A phenylalanine on a loop of PH1033, a UPF0310 family protein, stood out in the target site: an aromatic ring with a methionine nearby and many lysines and arginines around it. The binder was a 71-residue miniprotein with three helices. All structures and outcomes here were computed rather than measured, and real binding may differ.

Target sequence: MTYWICITNRENWEVIKRHNVWGVPKKHKNTLSRVKPGDKLVIYVRQEKDKEGNLLEPKIVGIYEVTSEPYVDFSRIFKPHRGGKETYPYRVKIKPIKIGEINFKPLINDLKFIKNKKRWSMHFFGKAMRELPEEDYKLIEKLLL

Starting binder: GPTEAERRRAMREFKRAVRRYDRAKEEGSPAVPERAEELRRAIRNLERVSNGNDQGEVNIDLMREILAEIQ

At the start, binder residues Met11, Phe14, Leu46 and Met63 gathered around that ring, the target's Phe125, while acidic binder residues paired with the target's Lys27, Arg46, Lys118 and Arg119. Each design introduced replacements into the template, meaning the best binder up to that point.

## Design 1: Positions 22 and 63

Asp22→Trp + Met63→Trp changed a helix 1 aspartate that formed salt bridges with target Lys118 and Arg119, and a helix 3 methionine that lay against target Phe125. The calculation strongly disfavored the pair. The binder could not be placed reliably; lost charge pairing or excess bulk might have been responsible.

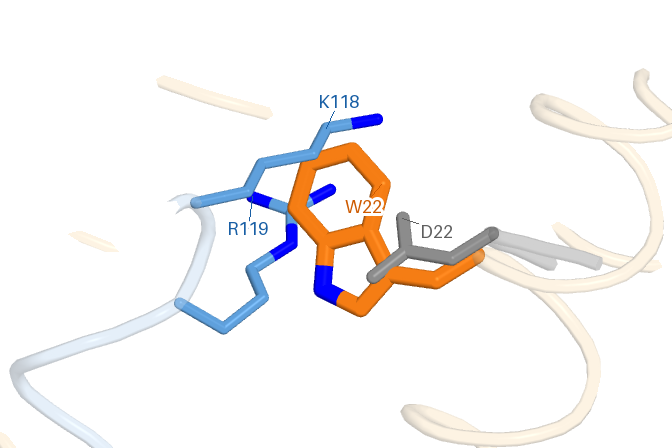
Asp22→Trp laid onto the template's pose, with the old side chain gray, the new one orange, and target Lys118 and Arg119 blue. These views use one predicted model apiece and draw its polar contacts as dashes; the text counts only contacts that most of the models share.

## Design 2: Position 46

In helix 2, Leu46→Phe enlarged a side chain that rested on target Phe125. The calculation was indifferent, and the template stayed. The new ring met the same partner, suggesting that either hydrophobic residue served here.

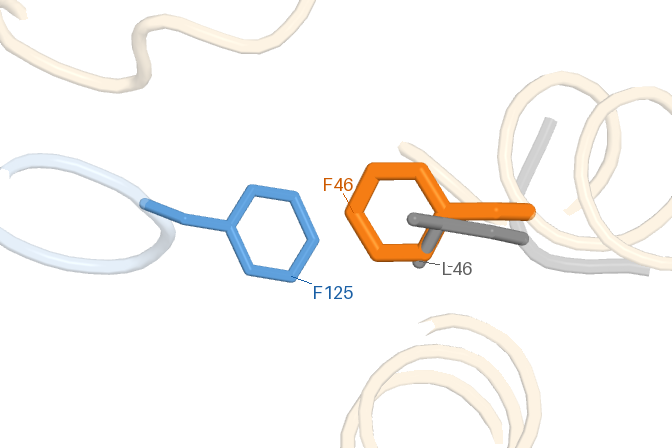
Leu46→Phe beside target Phe125.

## Design 3: Position 53

Asn53→Val altered the loop between helices 2 and 3, where the asparagine grazed target His81. It was neither favored nor disfavored, and was not kept. Valine only brushed target His81 and Arg82, probably too lightly to matter.

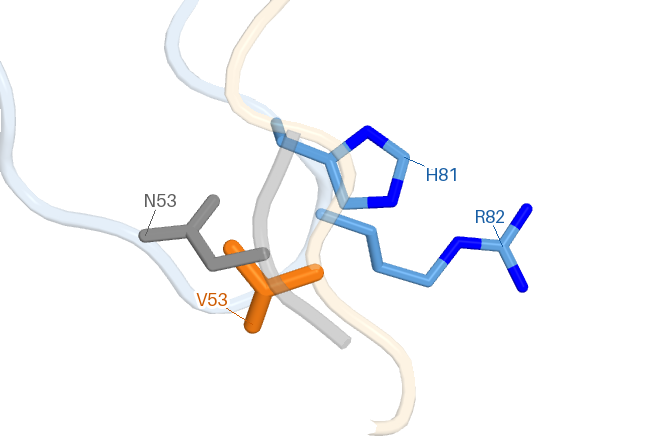
Asn53→Val with target His81 and Arg82.

## Design 4: Positions 11 and 53

Met11→Leu + Asn53→Asp changed a helix 1 contact with target Phe125 and the loop residue at the edge of target His81. The calculation favored this design, which became the template.

Both new residues kept the old partners, and binder Arg7 no longer sat near the like-charged target Lys27. Leucine may have covered the ring with less flexibility to lose, and aspartate may have suited the generally basic site, but their contributions could not be separated.

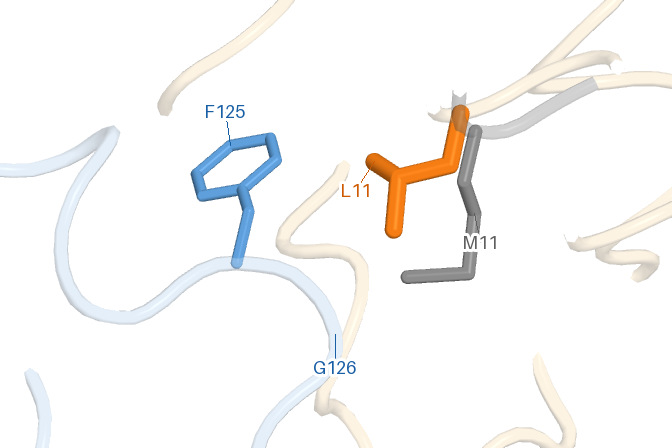
Met11→Leu with target Phe125 and Gly126.

## Design 5: Position 62

Leu62→Asp put an acid in helix 3 where leucine had leaned on target Ser121 and Phe125. The replacement was favored and carried forward.

Aspartate retained both contacts and added a hydrogen bond to target Gln47. The binder's loop also adjusted: Asp54 reached target Glu86, Gln55 hydrogen-bonded to target Lys27, and Asn59 traded target Phe125 for Arg46. Binder Met63 drew away from the ring. The added polar contacts plausibly outweighed the lost packing, so a position beside an aromatic ring did not have to be hydrophobic.

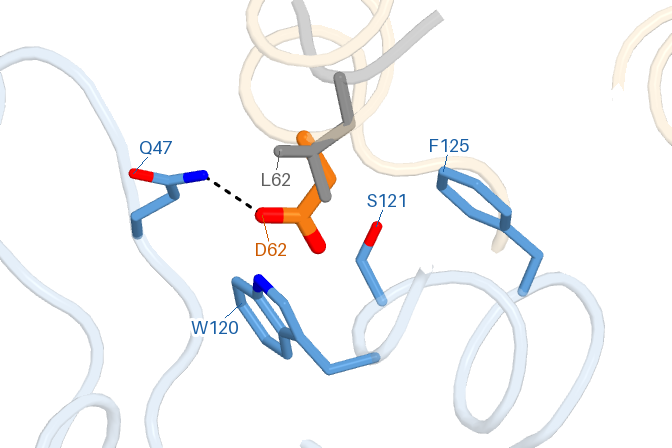
Leu62→Asp among target Gln47, Trp120, Ser121 and Phe125.

## Design 6: Positions 55 and 61

Gln55→Val + Asp61→Ala removed two polar side chains. The loop glutamine had touched target Pro25 and hydrogen-bonded to Lys27 and Glu86, while the helix 3 aspartate lay along target Gln47, Glu48 and Leu55. The pair was disfavored by the calculation.

Valine settled against target Tyr88 instead, alanine kept only Gln47, and binder Asp54 lost its hydrogen bonds to the backbone of target His81 and Lys85. A loosened polar network was the likely cost.

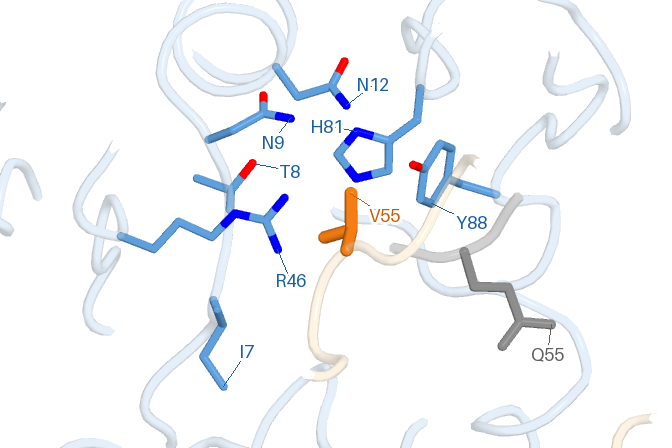
Gln55→Val, with the template laid onto the new pose near target Arg46, His81 and Tyr88.

## Design 7: Positions 55 and 63

Gln55→Lys + Met63→Leu replaced that same glutamine, with its bonds to target Lys27 and Glu86, and a methionine now scarcely reaching target Phe125. Favored by the calculation, the design took over as the template.

Lysine kept the glutamine's neighbors and formed a salt bridge with Glu86. Leucine rested on Phe125, as did binder Val58 and Ile66, and binder Asp22 gained a hydrogen bond to target Asn116. Charge pairing, fuller enclosure of the ring, or both could have explained the gain.

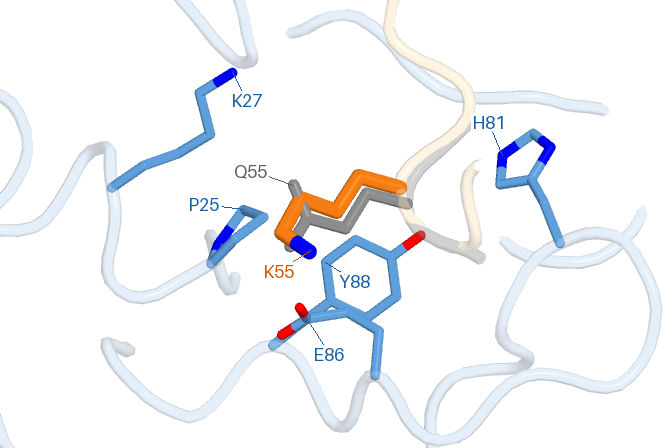
Gln55→Lys with target Pro25, Lys27, His81, Glu86 and Tyr88.

## Design 8: Position 14

Phe14→Ser removed a helix 1 ring that had contacted target Met122 and Phe125. The calculation showed no real preference, so phenylalanine remained.

Serine hardly reached Met122. Elsewhere, binder Asn51, Glu57 and Ile66 picked up contacts with target Arg82, Lys127 and Met122, respectively, which may have compensated for the missing ring.

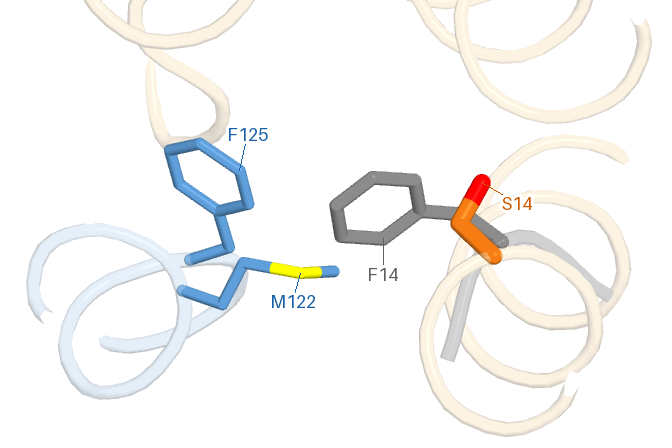
Phe14→Ser with target Met122 and Phe125.

## Design 9: Position 69

Near the end of helix 3, Glu69→Trp replaced the salt-bridge partner of target Arg119. This design was heavily disfavored, and no dependable binding arrangement emerged. Tryptophan could not balance the arginine's charge, and its size may have added to the problem.

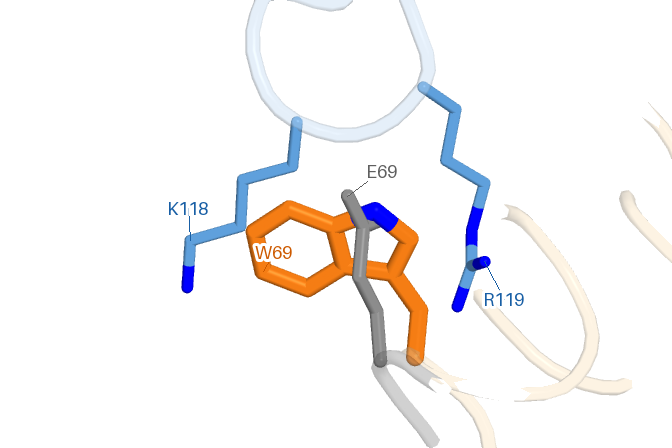
Glu69→Trp with target Lys118 and Arg119.

## Design 10: Positions 53 and 69

Asp53→Asn + Glu69→Asp neutralized the loop residue skimming target His81 and shortened the acid paired with target Arg119. The calculation disfavored it by a wide margin.

Asn53 had no lasting contact, and Asp69 hydrogen-bonded to target Trp120 in place of the salt bridge. Binder Asp54 also lost its backbone bond to His81. Reach may therefore have mattered as well as charge at position 69, although the loop replacement could have shared the blame.

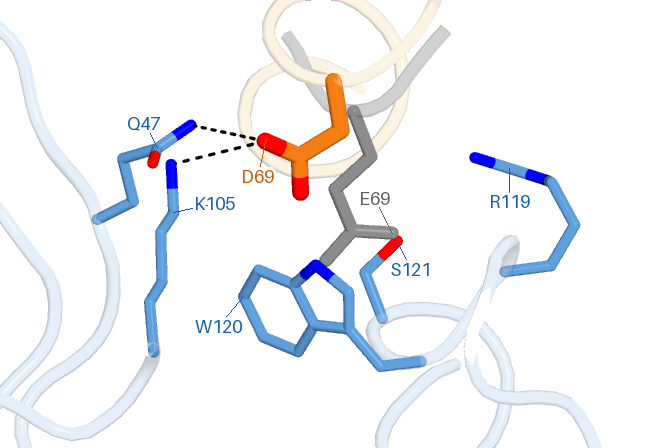
Glu69→Asp, with the template laid onto the new pose near target Lys105, Arg119 and Trp120.

## Design 11: Positions 54 and 55

Asp54→Asn + Lys55→Tyr changed adjacent loop residues. The aspartate had hydrogen-bonded to the target backbone at His81, Lys85 and Glu86, and the lysine had paired with the Glu86 side chain. The result was strongly disfavored.

Both new residues merely grazed target Arg46, with tyrosine also brushing Tyr88. The loop had apparently lost its anchorage, perhaps because an amide accepts hydrogen bonds less strongly than a carboxylate, or because tyrosine offered no positive charge.

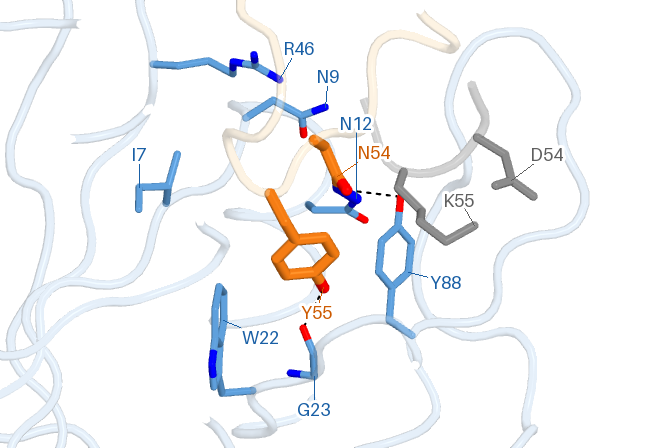
Asp54→Asn + Lys55→Tyr, with the template laid onto the new pose near target Arg46 and Tyr88.

## Design 12: Positions 18 and 57

Val18→Tyr + Glu57→Leu involved a helix 1 valine set against target Arg119 and Met122, and a loop glutamate bonded to target Lys27, His28 and, backbone to backbone, Gly126. The calculation sharply disfavored the combination.

The binder shifted, leaving tyrosine in faint contact with target Ser121 and Met122, and leucine without a consistent partner. Binder Leu11 also left target Phe125. Either crowding at 18 or the missing acid at 57 could have prompted the move.

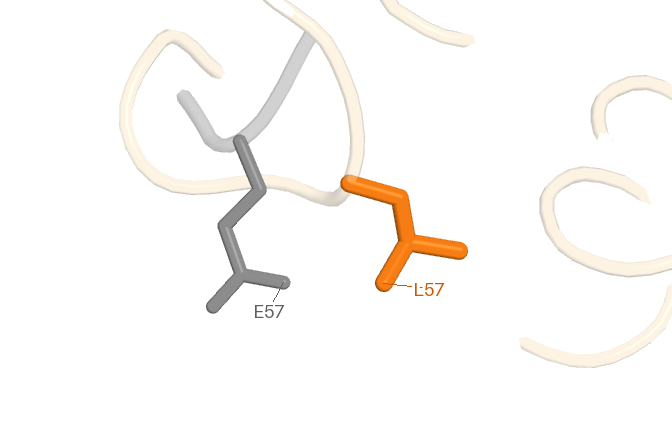
Glu57→Leu, with the template laid onto the new pose and no target residue near enough to draw.

## Design 13: Positions 4 and 69

Glu4→Trp + Glu69→Trp exchanged acids near either end of the binder, which had formed salt bridges with target Lys27 and Arg119, respectively. This design was greatly disfavored, and its placement was uncertain. Since Glu69→Trp had done the same alone, little could be learned about position 4.

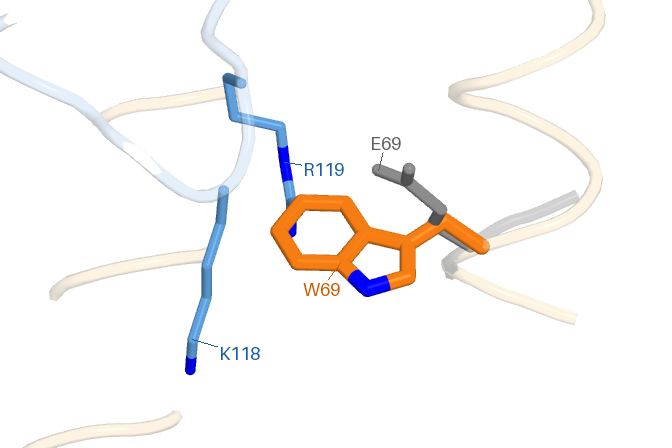
Glu69→Trp laid onto the template's pose, beside target Lys118 and Arg119.

## Design 14: Position 18

Val18→Trp placed a large ring where valine had nestled against target Arg119 and Met122. The calculation strongly disfavored it.

The binder adopted a different pose, with tryptophan on target Met122 and Phe125. Taken with the tyrosine in design 12, this suggested that the template's arrangement had room only for a compact side chain here.

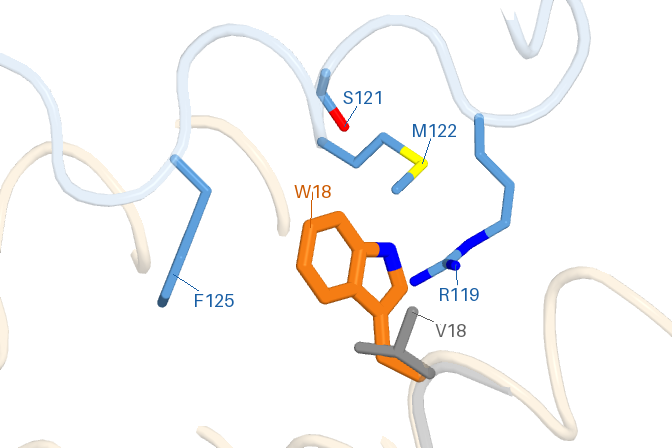
Val18→Trp, with the template laid onto the new pose near target Arg119, Ser121, Met122 and Phe125.

## Design 15: Position 52

Gly52→Ser added a side chain to a loop residue just within reach of target Arg82. The replacement was disfavored.

Serine made only glancing contact with target His81 and Arg82, while binder Asp54 lost its backbone bond to His81 and its contact with target Gly84. Glycine may have allowed a backbone turn that positioned Asp54.

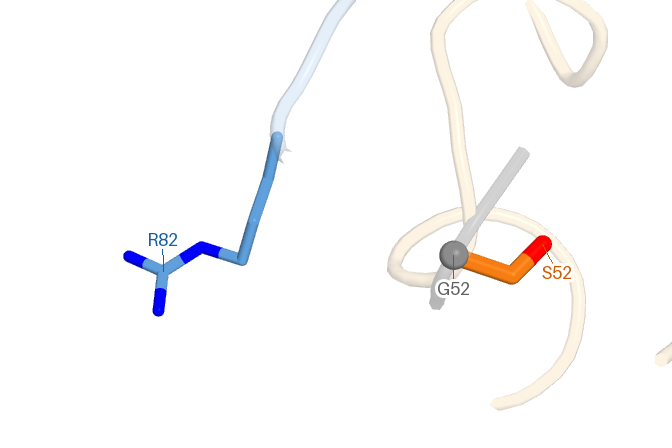
Gly52→Ser beside target Arg82.

## Design 16: Positions 11 and 55

Leu11→Glu + Lys55→Gln changed a leucine covering target Phe125 and the lysine paired with target Glu86. The calculation disfavored this design heavily.

Glutamate still lay on the ring, where shielding its charge from water was probably costly. Glutamine hydrogen-bonded to Glu86 and, through its backbone, to target Tyr88, but the salt bridge was gone. Earlier templates had tolerated Gln55, which cast suspicion on Glu11 without isolating it.

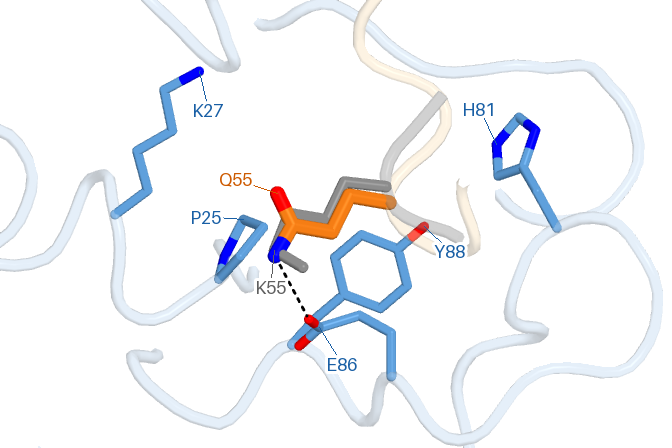
Lys55→Gln with target Pro25, Lys27, His81, Glu86 and Tyr88.

## Design 17: Positions 54 and 63

Asp54→Leu + Leu63→Val replaced the aspartate bonded to the target's His81–Glu86 loop and a helix 3 leucine resting on target Phe125. Together they were strongly disfavored.

Leu54 found no stable contact, and the shorter Val63 only skimmed the ring. A leucine side chain could not accept hydrogen bonds, and valine generally suits helices less well than leucine, so both may have contributed.

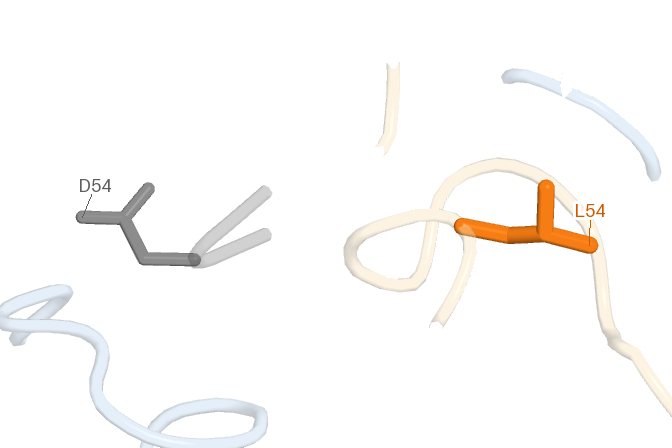
Asp54→Leu, with the template laid onto the new pose and no target residue close enough to show.

## Design 18: Positions 55 and 70

Lys55→Arg + Ile70→Trp changed the lysine lying among target Pro25, Lys27 and Glu86, and a helix 3 isoleucine at the fringe of target Arg119. By a large margin, the calculation disfavored the design.

Tryptophan lay against Arg119, but the binder shifted, and arginine went to other target residues, including Thr8, Trp22, Phe78 and Tyr88. Keeping a positive charge did not preserve the Glu86 pairing in this combination, although either larger side chain might have driven the shift.

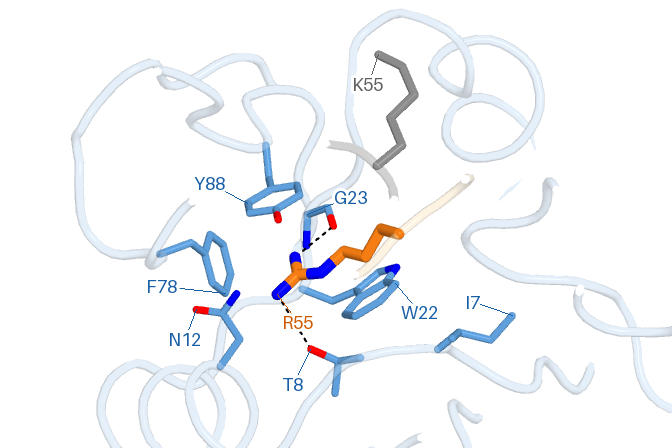
Lys55→Arg, with the template laid onto the new pose near target Thr8, Trp22, Phe78 and Tyr88.

## What the target wanted

Design 7 was the best overall, strongly favored over the start by the calculation. It carried Met11→Leu + Asn53→Asp + Gln55→Lys + Leu62→Asp + Met63→Leu, and its interface was predicted with confidence.

Final binder: GPTEAERRRALREFKRAVRRYDRAKEEGSPAVPERAEELRRAIRNLERVSNGDDKGEVNIDDLREILAEIQ

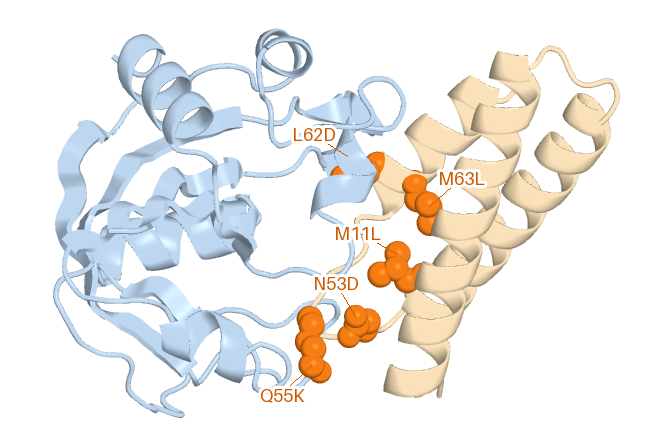
The final complex, with the target pale blue, the binder pale orange, and side chains that differ from the start as orange spheres.

The predictions favored a largely hydrophobic collar around target Phe125, supplied by binder Leu11, Phe14, Val58, Leu63 and Ile66, although the Phe14 ring proved dispensable. At the collar's edge they preferred aspartate at 62, hydrogen-bonded to target Gln47, and a compact valine at 18, against target Arg119 and Met122.

Beyond the collar, they favored matched polar partners: binder Asp54 for the backbone of the target's His81–Glu86 loop, Lys55 for target Glu86, Glu57 for target Lys27 and His28, and Asp22 and Glu69 for target Arg119. Of these, only position 69 was tested alone, so the others were less certain. Glycine at 52 appeared to support the loop.

The changes to avoid, by these predictions, were bulky aromatics at 18 or in place of salt-bridging acids, loss of the loop's charged side chains, and probably a charge at 11.